A glutamate on one of the target's helices, ringed by basic side chains from both antibody domains, was the most distinctive residue of this site. The target was a transcriptional regulator from Methanobrevibacter, possibly just one domain of it, and the binder was an antibody Fv.

Target sequence: MNISSYRVKVMKTLKDEVKIPTVIVKDCDIVPNHISKVLSELKEVGAVECLNEEAKGRLYGLTDLGDEIVDNLAE

Starting design: VH: EVQLQQFGAELVKPGASVKISCKASGYTFTSSRMDWVKQSHGKSLEWIGDIYLRRGTAVYNQKFKGKATLTVDKSSSTAYMELRSLTSEDTAIYYCARPDRKSESHWGQGTSVTVSS VL: DIVMTQSPSSLSVSAGEKVTMSCKSSQSLLISLVDVNMLAWYQQKPGQPPKLLISGGSIRLSGVPDRFTGSGSGTDFTLTISSVQAEDLAVYYCQNRYFGSKTFGAGTKLELK

In silico complex, binder last:
């Protein structure tokens, strides 16, 4: 199972967009039980952030660092 | 296509401030960041800072904190850099730049700032 | 602060020769979680603004000739021009793109004999 490729896919799908985890899973075609770990890892290194402090649905987007990381990734 | 338009030359007196502009054309202005770079004659490049255009947040090289202020005006697709308390050491060409993942580098032509006593 | 050290400071070569130049950072530029190096290479011809050639240490931007190859990882990076052309005469800069410190190297000047 290649979680490293999921991290890259998740970051790319968040370029210029904010999404909730179920949308990220659908858009990236990720096995759903991996999304929480992937988002947690990306948040821990400062690449993504949770934008919605409200109780319903957590919105994720790229931080400024995450945005630049995507610009340096291979197509 | 994205183009970065910088204007002319600025001749200023020591102690004054100058505000230079970088106008982006194209509709990708808010999707990335804008770097500002100093180059004194015959010298290497110095990164001043960048500003993330969607959020308007700026990050500065510590050497330029207090010297440079970066802002954006989203309605005119223009980034600005203000340099304050000018001295002869601020005489340089100042570039705005933004990388594009799929095309050529996007650098402005530079604004020449000359601080004369 | 991350210090970027480029060597040599200048090169003089004949057209068609292979050249190699080095960029060394004082700290690793690799973000291992996503396997990306935050390192860029620029070309600057006299009287012109710099032009980005390589991002991520090894990724050529669109329109950059195949003769330009970026390699290396972590702290040690190399730019190679496999067969130098007259239009390649320039100063080449590396830059770390790490958040909060985006220092340039001092440059390597490429001249044609």
């Amino acid at each position: 199972m290649n979680i490293s490729s999921y991290r890259v896919k998740v970051m790319k799908t968040l370029k210029d967009e904010v999404k909730i985890p179920t949308v990220i899973v659908k858009d990236c075609d990720i096995v759903p039980n991996h999304i929480s770990k992937v988002l947690s890892e990306l948040k821990e290194v400062g690449a993504v952030e949770c934008l919605n402090e409200e109780a319903k649905g957590r919105l994720y987007g790229l931080t400024d660092l995450g945005d630049e990381i995507v610009d340096n990734l291979a197509e | 296509e994205v183009q970065l338009q910088q204007f002319g030359a600025e001749l200023v007196k020591p102690g004054a401030s100058v505000k230079i502009s970088c106008k982006a054309s194209g509709y990708t202005f808010t999707s990335s960041r804008m770097d500002w770079v100093k180059q004194s004659h015959g010298k290497s490049l110095e990164w001043i800072g960048d500003i993330y255009l969607r959020r308007g947040t700026a990050v500065y090289n510590q050497k330029f904190k207090g010297k440079a202020t970066l802002t954006v005006d989203k309605s005119s697709s223009t980034a600005y850099m203000e340099l304050r308390s000018l001295t002869s050491e601020d005489t340089a060409i100042y570039y705005c730049a933004r990388p594009d993942r799929k095309s050529e580098s996007h650098w402005g032509q530079g604004t020449s700032v000359t601080v004369s006593s | 602060d991350i210090v970027m050290t480029q060597s040599p400071s200048s090169l003089s070569v004949s057209a068609g020769e292979k050249v190699t130049m080095s960029c060394k950072s004082s700290q690793s530029l690799l973000i291992s979680l996503v396997d990306v190096n935050m390192l860029a290479w620029y070309q600057q011809k006299p009287g012109q603004p710099p032009k980005l050639l390589i991002s991520g240490g090894s990724i050529r931007l669109s329109g950059v000739p195949d003769r330009f190859t970026g390699s290396g990882s972590g702290t040690d990076f190399t730019l190679t021009i496999s067969s130098v052309q007259a239009e390649d005469l320039a100063v080449y800069y590396c830059q770390n793109r790490y958040f909060g410190s985006k220092t340039f190297g001092a440059g390597t000047k490429l001249e044609l004999k």

All structures and binding effects here were predicted by computer, not measured in a laboratory. Numbering runs sequentially along each chain. Binder residues carry VH or VL, and unlabelled residues belong to the target.

That glutamate, Glu68, began in salt bridges with VH Arg33, VL Arg97 and VL Lys102. Asp64, Asp67 and Asp71 extended the acidic face of its helix, while nonpolar VL side chains lay against Leu42, Val45, Leu65, Ile69 and Leu73.

Trial 1 built VL D35N from the starting design, and predicted binding was neither stronger nor weaker. The aspartate had no consistent partner and the asparagine only grazed Ser4, so the charge seemed to matter little here.

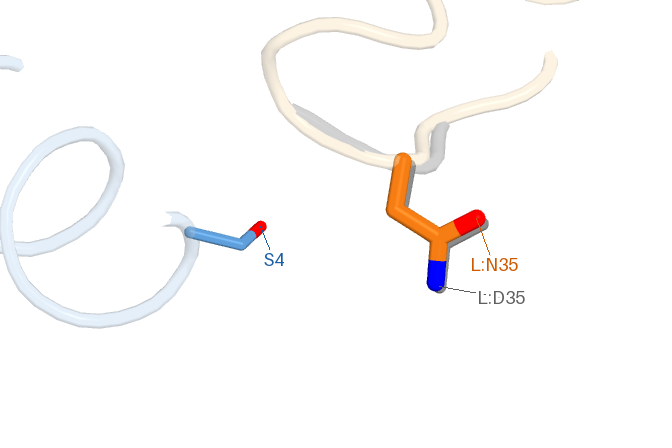
VL D35N beside Ser4, with the old side chain in gray, the new one in orange and the target in blue. Here and below, any dashes link polar atoms that lie close in one sampled model; a bond that most other predictions lack is treated as absent in the text.

In trial 2, VH T57F with VH R101Y left the expected affinity about level. VH Phe57 gave up the threonine's hydrogen bond to Asp64. VH Arg101 had formed a salt bridge with Asp71 while sitting near the like-charged Lys15; the tyrosine instead hydrogen-bonded to Glu68 and rested against Asp71 and Asn72. Gains and losses may have cancelled.

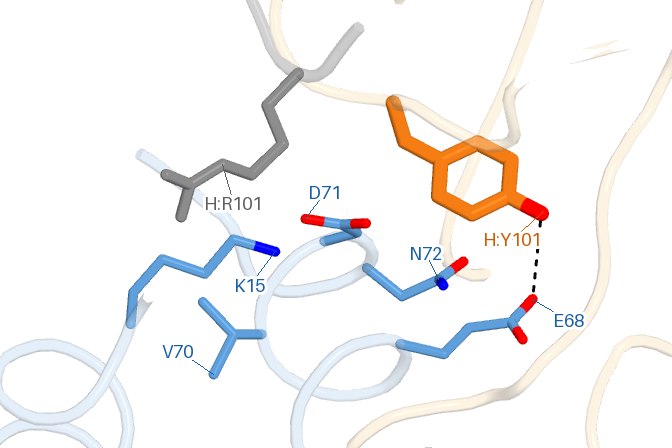
VH R101Y with Lys15, Glu68, Asp71 and Asn72.

Trial 3 was VH R33F, and the computed verdict was neutral for binding. Salt bridges to Asp67, Glu68 and Asp71 gave way to packing against Asp64. Relief from repulsion by Lys15, along with a new bridge from VH Arg101 to Asp67, may have covered the loss.

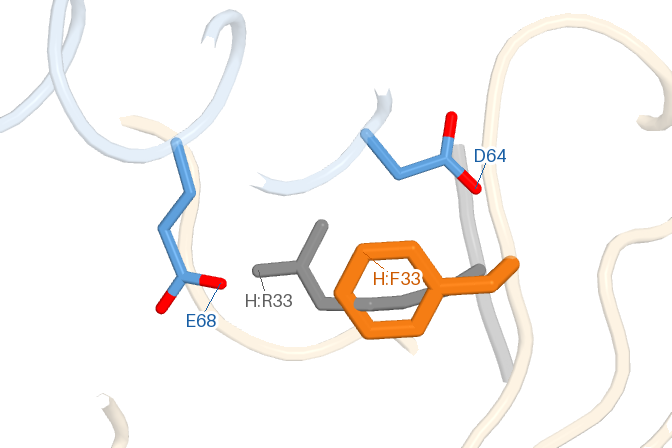
VH R33F near Asp64 and Glu68, with the old binder laid onto the new pose.

Trial 4 combined VH R33I and VH Y52K, giving a binder modelled as no stronger or weaker. The arginine's bridges again gave way to packing on Asp64. VH Lys52 formed a salt bridge with that aspartate, replacing the tyrosine's hydrogen bond to its backbone and contact with Asp67. The acidic face apparently tolerated a relocated positive charge.

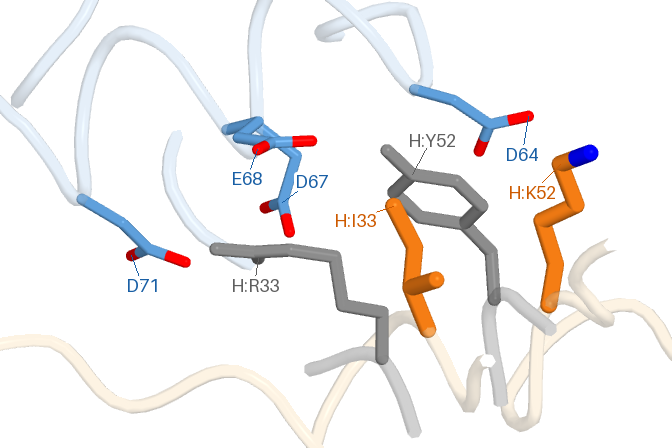
VH R33I and VH Y52K with Asp64, Asp67, Glu68 and Asp71.

With VL K102R in trial 5, predicted affinity sank below that of the starting design. Both side chains formed a salt bridge with Glu68, so charge alone did not explain it. The bulkier arginine may have disturbed its neighbours, since VH Arg55 lost a hydrogen bond to the Leu62 backbone.

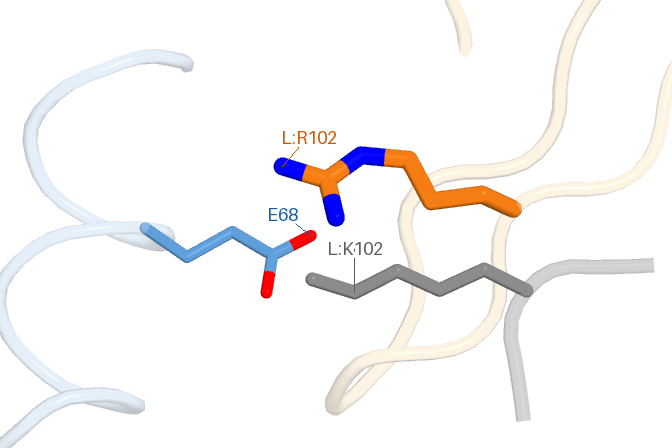
VL K102R beside Glu68.

Trial 6, VL L33D, was predicted to be strongly destabilizing for binding. The leucine had nestled among Arg7, Glu41, Leu42 and Val45, with its backbone hydrogen-bonded to Arg7. The variant could not be placed reliably on the target, so its contacts were unknown. A carboxylate would plausibly fit badly on a partly nonpolar patch next to Glu41.

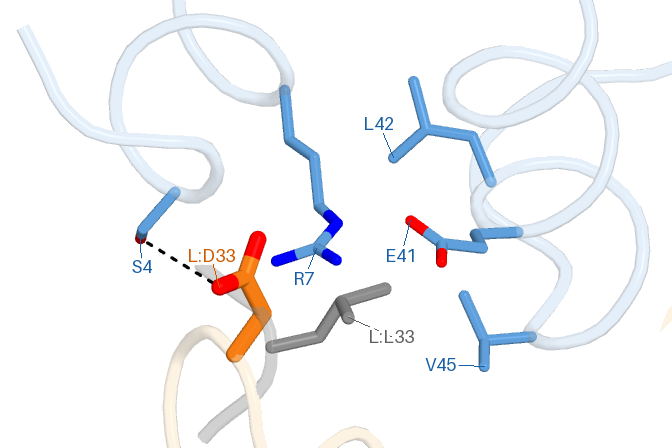
VL L33D with Arg7, Glu41, Leu42 and Val45.

Trial 7 paired VH K102G with VL R97K and produced the stronger predicted binder. The glycine dropped the lysine's contact with Glu75, while VL Lys97 kept the packing and salt bridge at Glu68. Elsewhere, VH Arg54 reached Asp16 and VH Arg55 lost its bridge to Asp64. This trial alone could not divide the credit, and both mutations were carried forward in the best design so far.

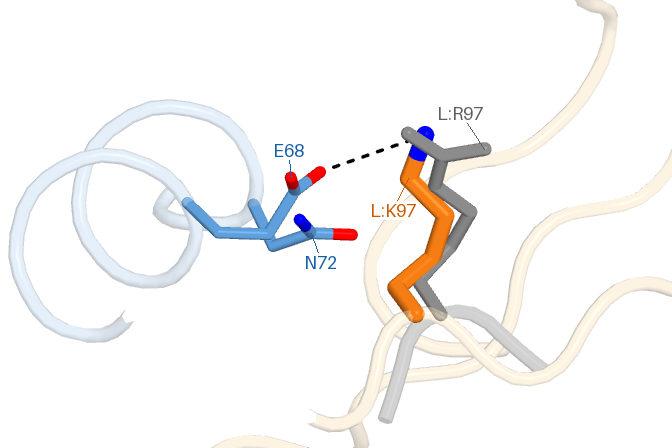
VL R97K with Glu68 and Asn72.

In trial 8, VH G56D raised the expected affinity above the best design so far and was also kept. Neither residue made a lasting contact with the target, so the effect was probably indirect, perhaps through the shape of the loop. Nearby VH Tyr52 and VH Arg54 gained hydrogen bonds to the Leu62 backbone, the latter leaving the Asp16 backbone, and VH Ser31 settled against Asp16.

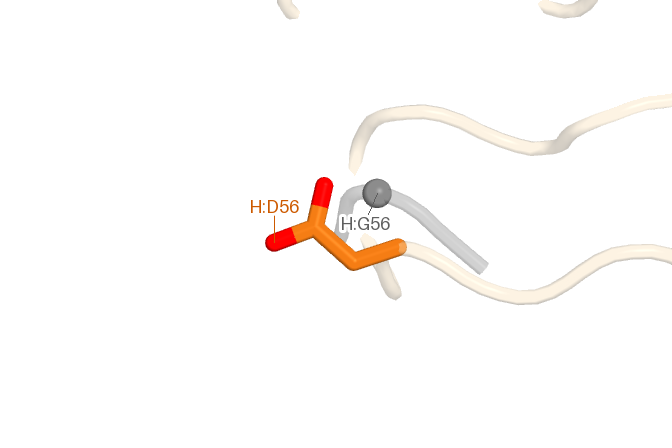
VH G56D, with no target residue close enough to be drawn.

Trial 9 was the reversion VL K97R, computed to be destabilizing for binding. Arginine still bridged to Glu68, but VH Tyr52 lost its hold on Leu62 and Thr63. This isolated a preference for lysine in this background, possibly because its smaller head group let neighbouring loops sit better.

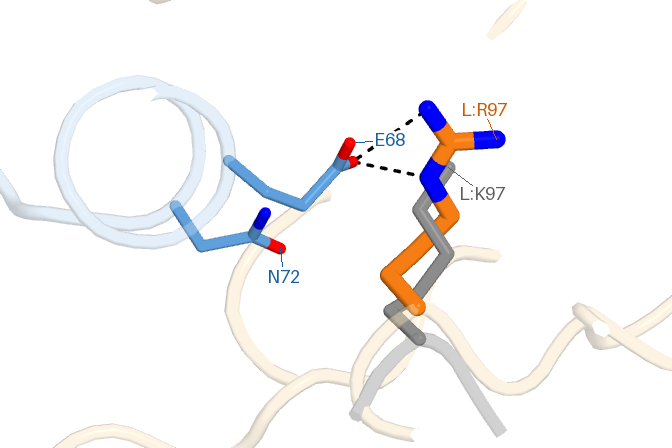
VL K97R beside Glu68 and Asn72.

Trial 10 introduced VL M38L into the best design so far and gave a much weaker predicted binder. Methionine had lain across Glu68, Ile69 and Asn72, whereas leucine no longer reached Glu68, and VH Val59 came off Asp64. A long, flexible side chain seemed to follow this helix better than a branched one.

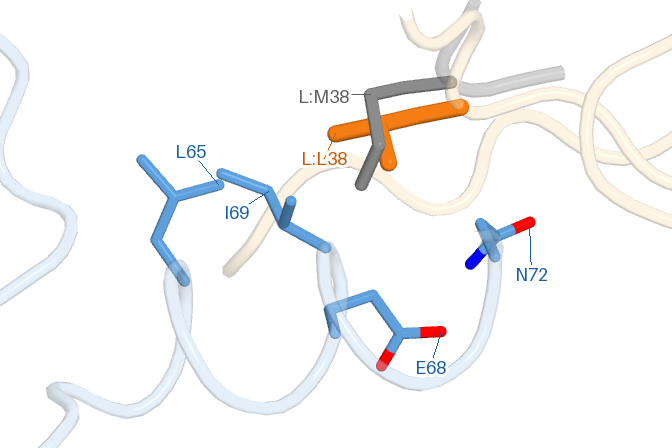
VL M38L with Leu65, Glu68, Ile69 and Asn72.

Modelled affinity fell in trial 11, which made VH D50S. The aspartate had sat near the like charges of Asp64 and Glu68, and the serine had no steady partner. Removing repulsion would ordinarily help, but VH Tyr52 shifted from the Leu62 backbone to Glu68, and VH Arg33 stopped packing against Asp67. The aspartate may have been holding those neighbours in place.

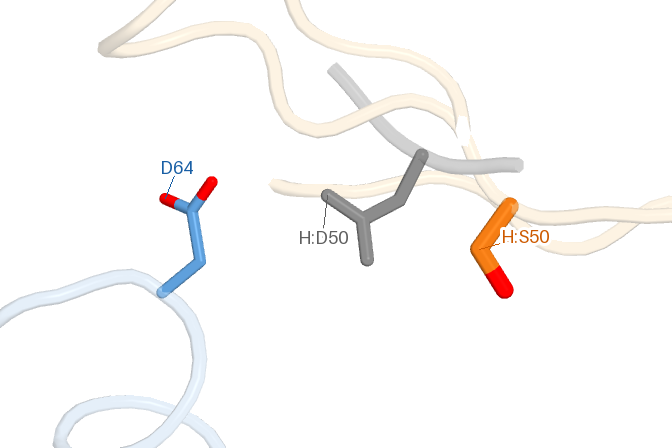
VH D50S near Asp64.

For trial 12, the framework mutation VL S55T, the prediction was neutral. Serine and threonine both just brushed Asp71 and Asn72, so the added methyl group apparently had little to work with.

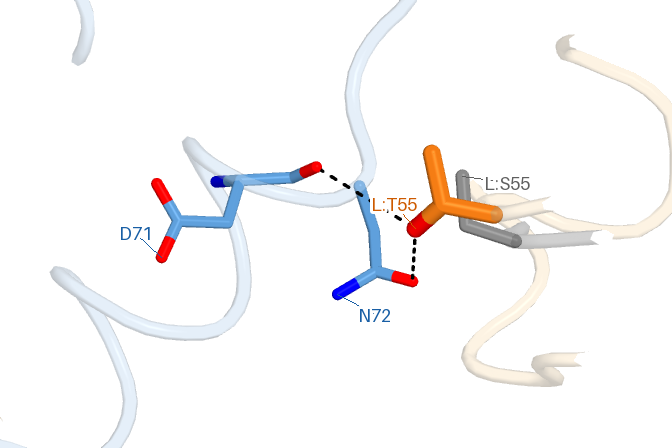
VL S55T beside Asp71 and Asn72.

Trial 13 joined VH P99R to VL K97R, and the variant was the weaker binder in the model. Where proline had skimmed Asp71, VH Arg99 packed against it and hydrogen-bonded to its backbone. VL Arg97 kept the Glu68 bridge, but VH Tyr52 again lost Leu62 and Thr63. The reversion alone could have accounted for the decline.

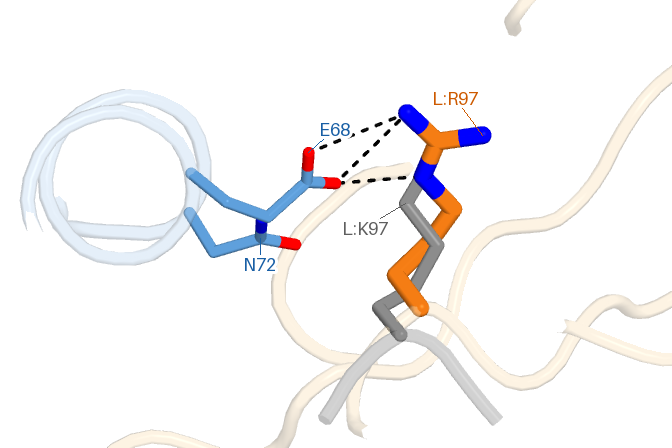
VL K97R with Glu68 and Asn72.

In trial 14, VH Y52N lowered the predicted affinity. The tyrosine had covered Thr63, Asp64 and Asp67 while bonding to the Leu62 backbone, and asparagine offered only a hydrogen bond to Asp64. New salt bridges from VH Arg54 to Asp67 and VH Arg55 to Asp64 apparently did not make up for the lost reach and packing.

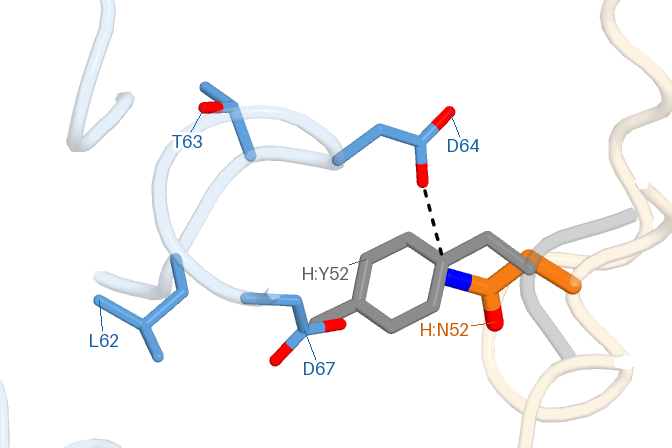
VH Y52N with Leu62, Thr63, Asp64 and Asp67.

Trial 15 combined VL I59L with VL K97R, and the computed verdict was neutral, so neither was kept. VL Leu59 added Asn72 to the isoleucine's contacts with Leu73 and Ala74, and VL Arg97 retained the Glu68 bridge. Because the reversion had been harmful alone, the leucine may have compensated, though it was never tried by itself.

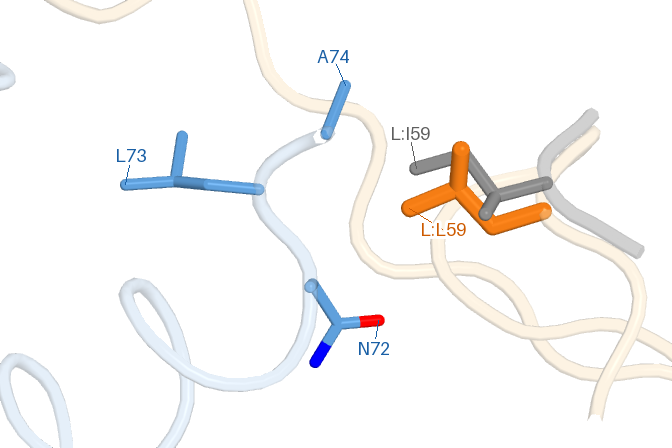
VL I59L with Asn72, Leu73 and Ala74.

Trial 16 built VH R55Y from the best design so far, with binding predicted to be about equally strong. The arginine had touched Leu51 and formed a salt bridge with Glu49. Tyrosine kept Leu51, let go of Glu49 and bonded to the Leu62 backbone as VH Arg54 released it, which looked like an even trade.

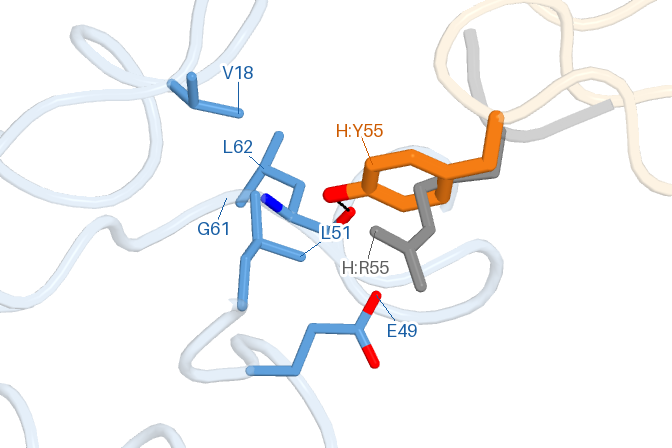
VH R55Y with Glu49, Leu51 and Leu62.

With VL G56D in trial 17, expected affinity dropped far below the best design so far. The glycine's backbone had hydrogen-bonded to Asn72, which the aspartate scarcely reached. VL Asn37 picked up a bond to Asn72, but VH Tyr52 and VH Arg54 both lost the Leu62 backbone. Adding a charged side chain here may have shifted the whole Fv.

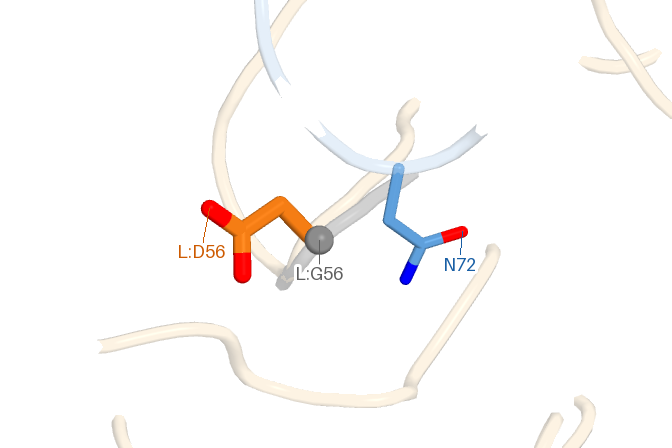
VL G56D beside Asn72.

Trial 18, VL M38L with VL F99Q, was modelled as destabilizing for binding. VL Leu38 again missed Glu68, while VL Gln99 lay against Leu65, which the phenylalanine no longer touched consistently. The loss was milder than with VL M38L alone, suggesting that the glutamine recovered some ground.

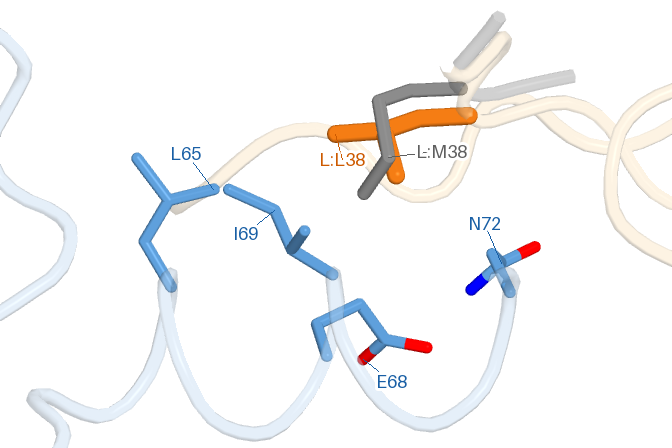
VL M38L among Leu65, Glu68, Ile69 and Asn72.

The best design overall came from trial 8 and carried VH G56D, VH K102G and VL R97K. It was predicted to bind far better than the start, with moderate confidence in the modelled interface.

Final design: VH: EVQLQQFGAELVKPGASVKISCKASGYTFTSSRMDWVKQSHGKSLEWIGDIYLRRDTAVYNQKFKGKATLTVDKSSSTAYMELRSLTSEDTAIYYCARPDRGSESHWGQGTSVTVSS VL: DIVMTQSPSSLSVSAGEKVTMSCKSSQSLLISLVDVNMLAWYQQKPGQPPKLLISGGSIRLSGVPDRFTGSGSGTDFTLTISSVQAEDLAVYYCQNKYFGSKTFGAGTKLELK

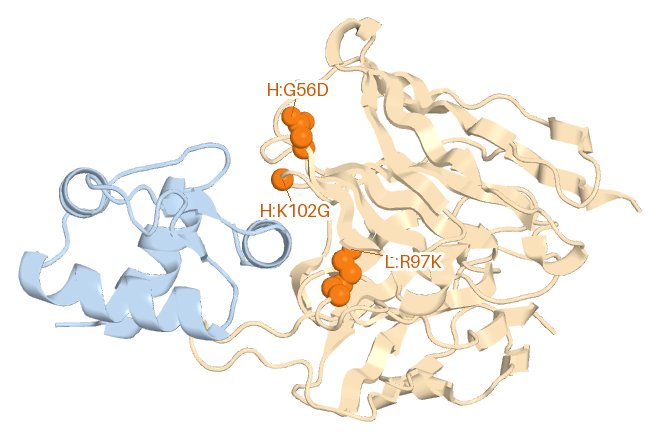
The whole final complex, with the target in pale blue, the binder in pale orange and side chains that differ from the start as orange spheres.

For a binder to this target, the predictions favored positive charge around Glu68, with lysine preferred to arginine at VL 97 and VL 102. Beside it they favored close nonpolar packing: leucine at VL 33 against Leu42 and Val45, and flexible methionine at VL 38 across Glu68, Ile69 and Asn72. Glycine suited VL 56, where the backbone met Asn72. Aspartate at VL 33 or VL 56, and leucine alone at VL 38, brought the largest predicted losses and were the clearest things to avoid.

On the VH side, the predictions favored a side chain at VH 52 long enough to pack against Asp64, with tyrosine preferred to asparagine and lysine tolerated in one combination. They also favored aspartates at VH 50 and VH 56, probably as loop supports. VH 33, VH 55 and VH 101 accepted uncharged replacements in the variants tried, so the predictions rewarded a good fit along the acidic helix more consistently than they rewarded salt bridges as such.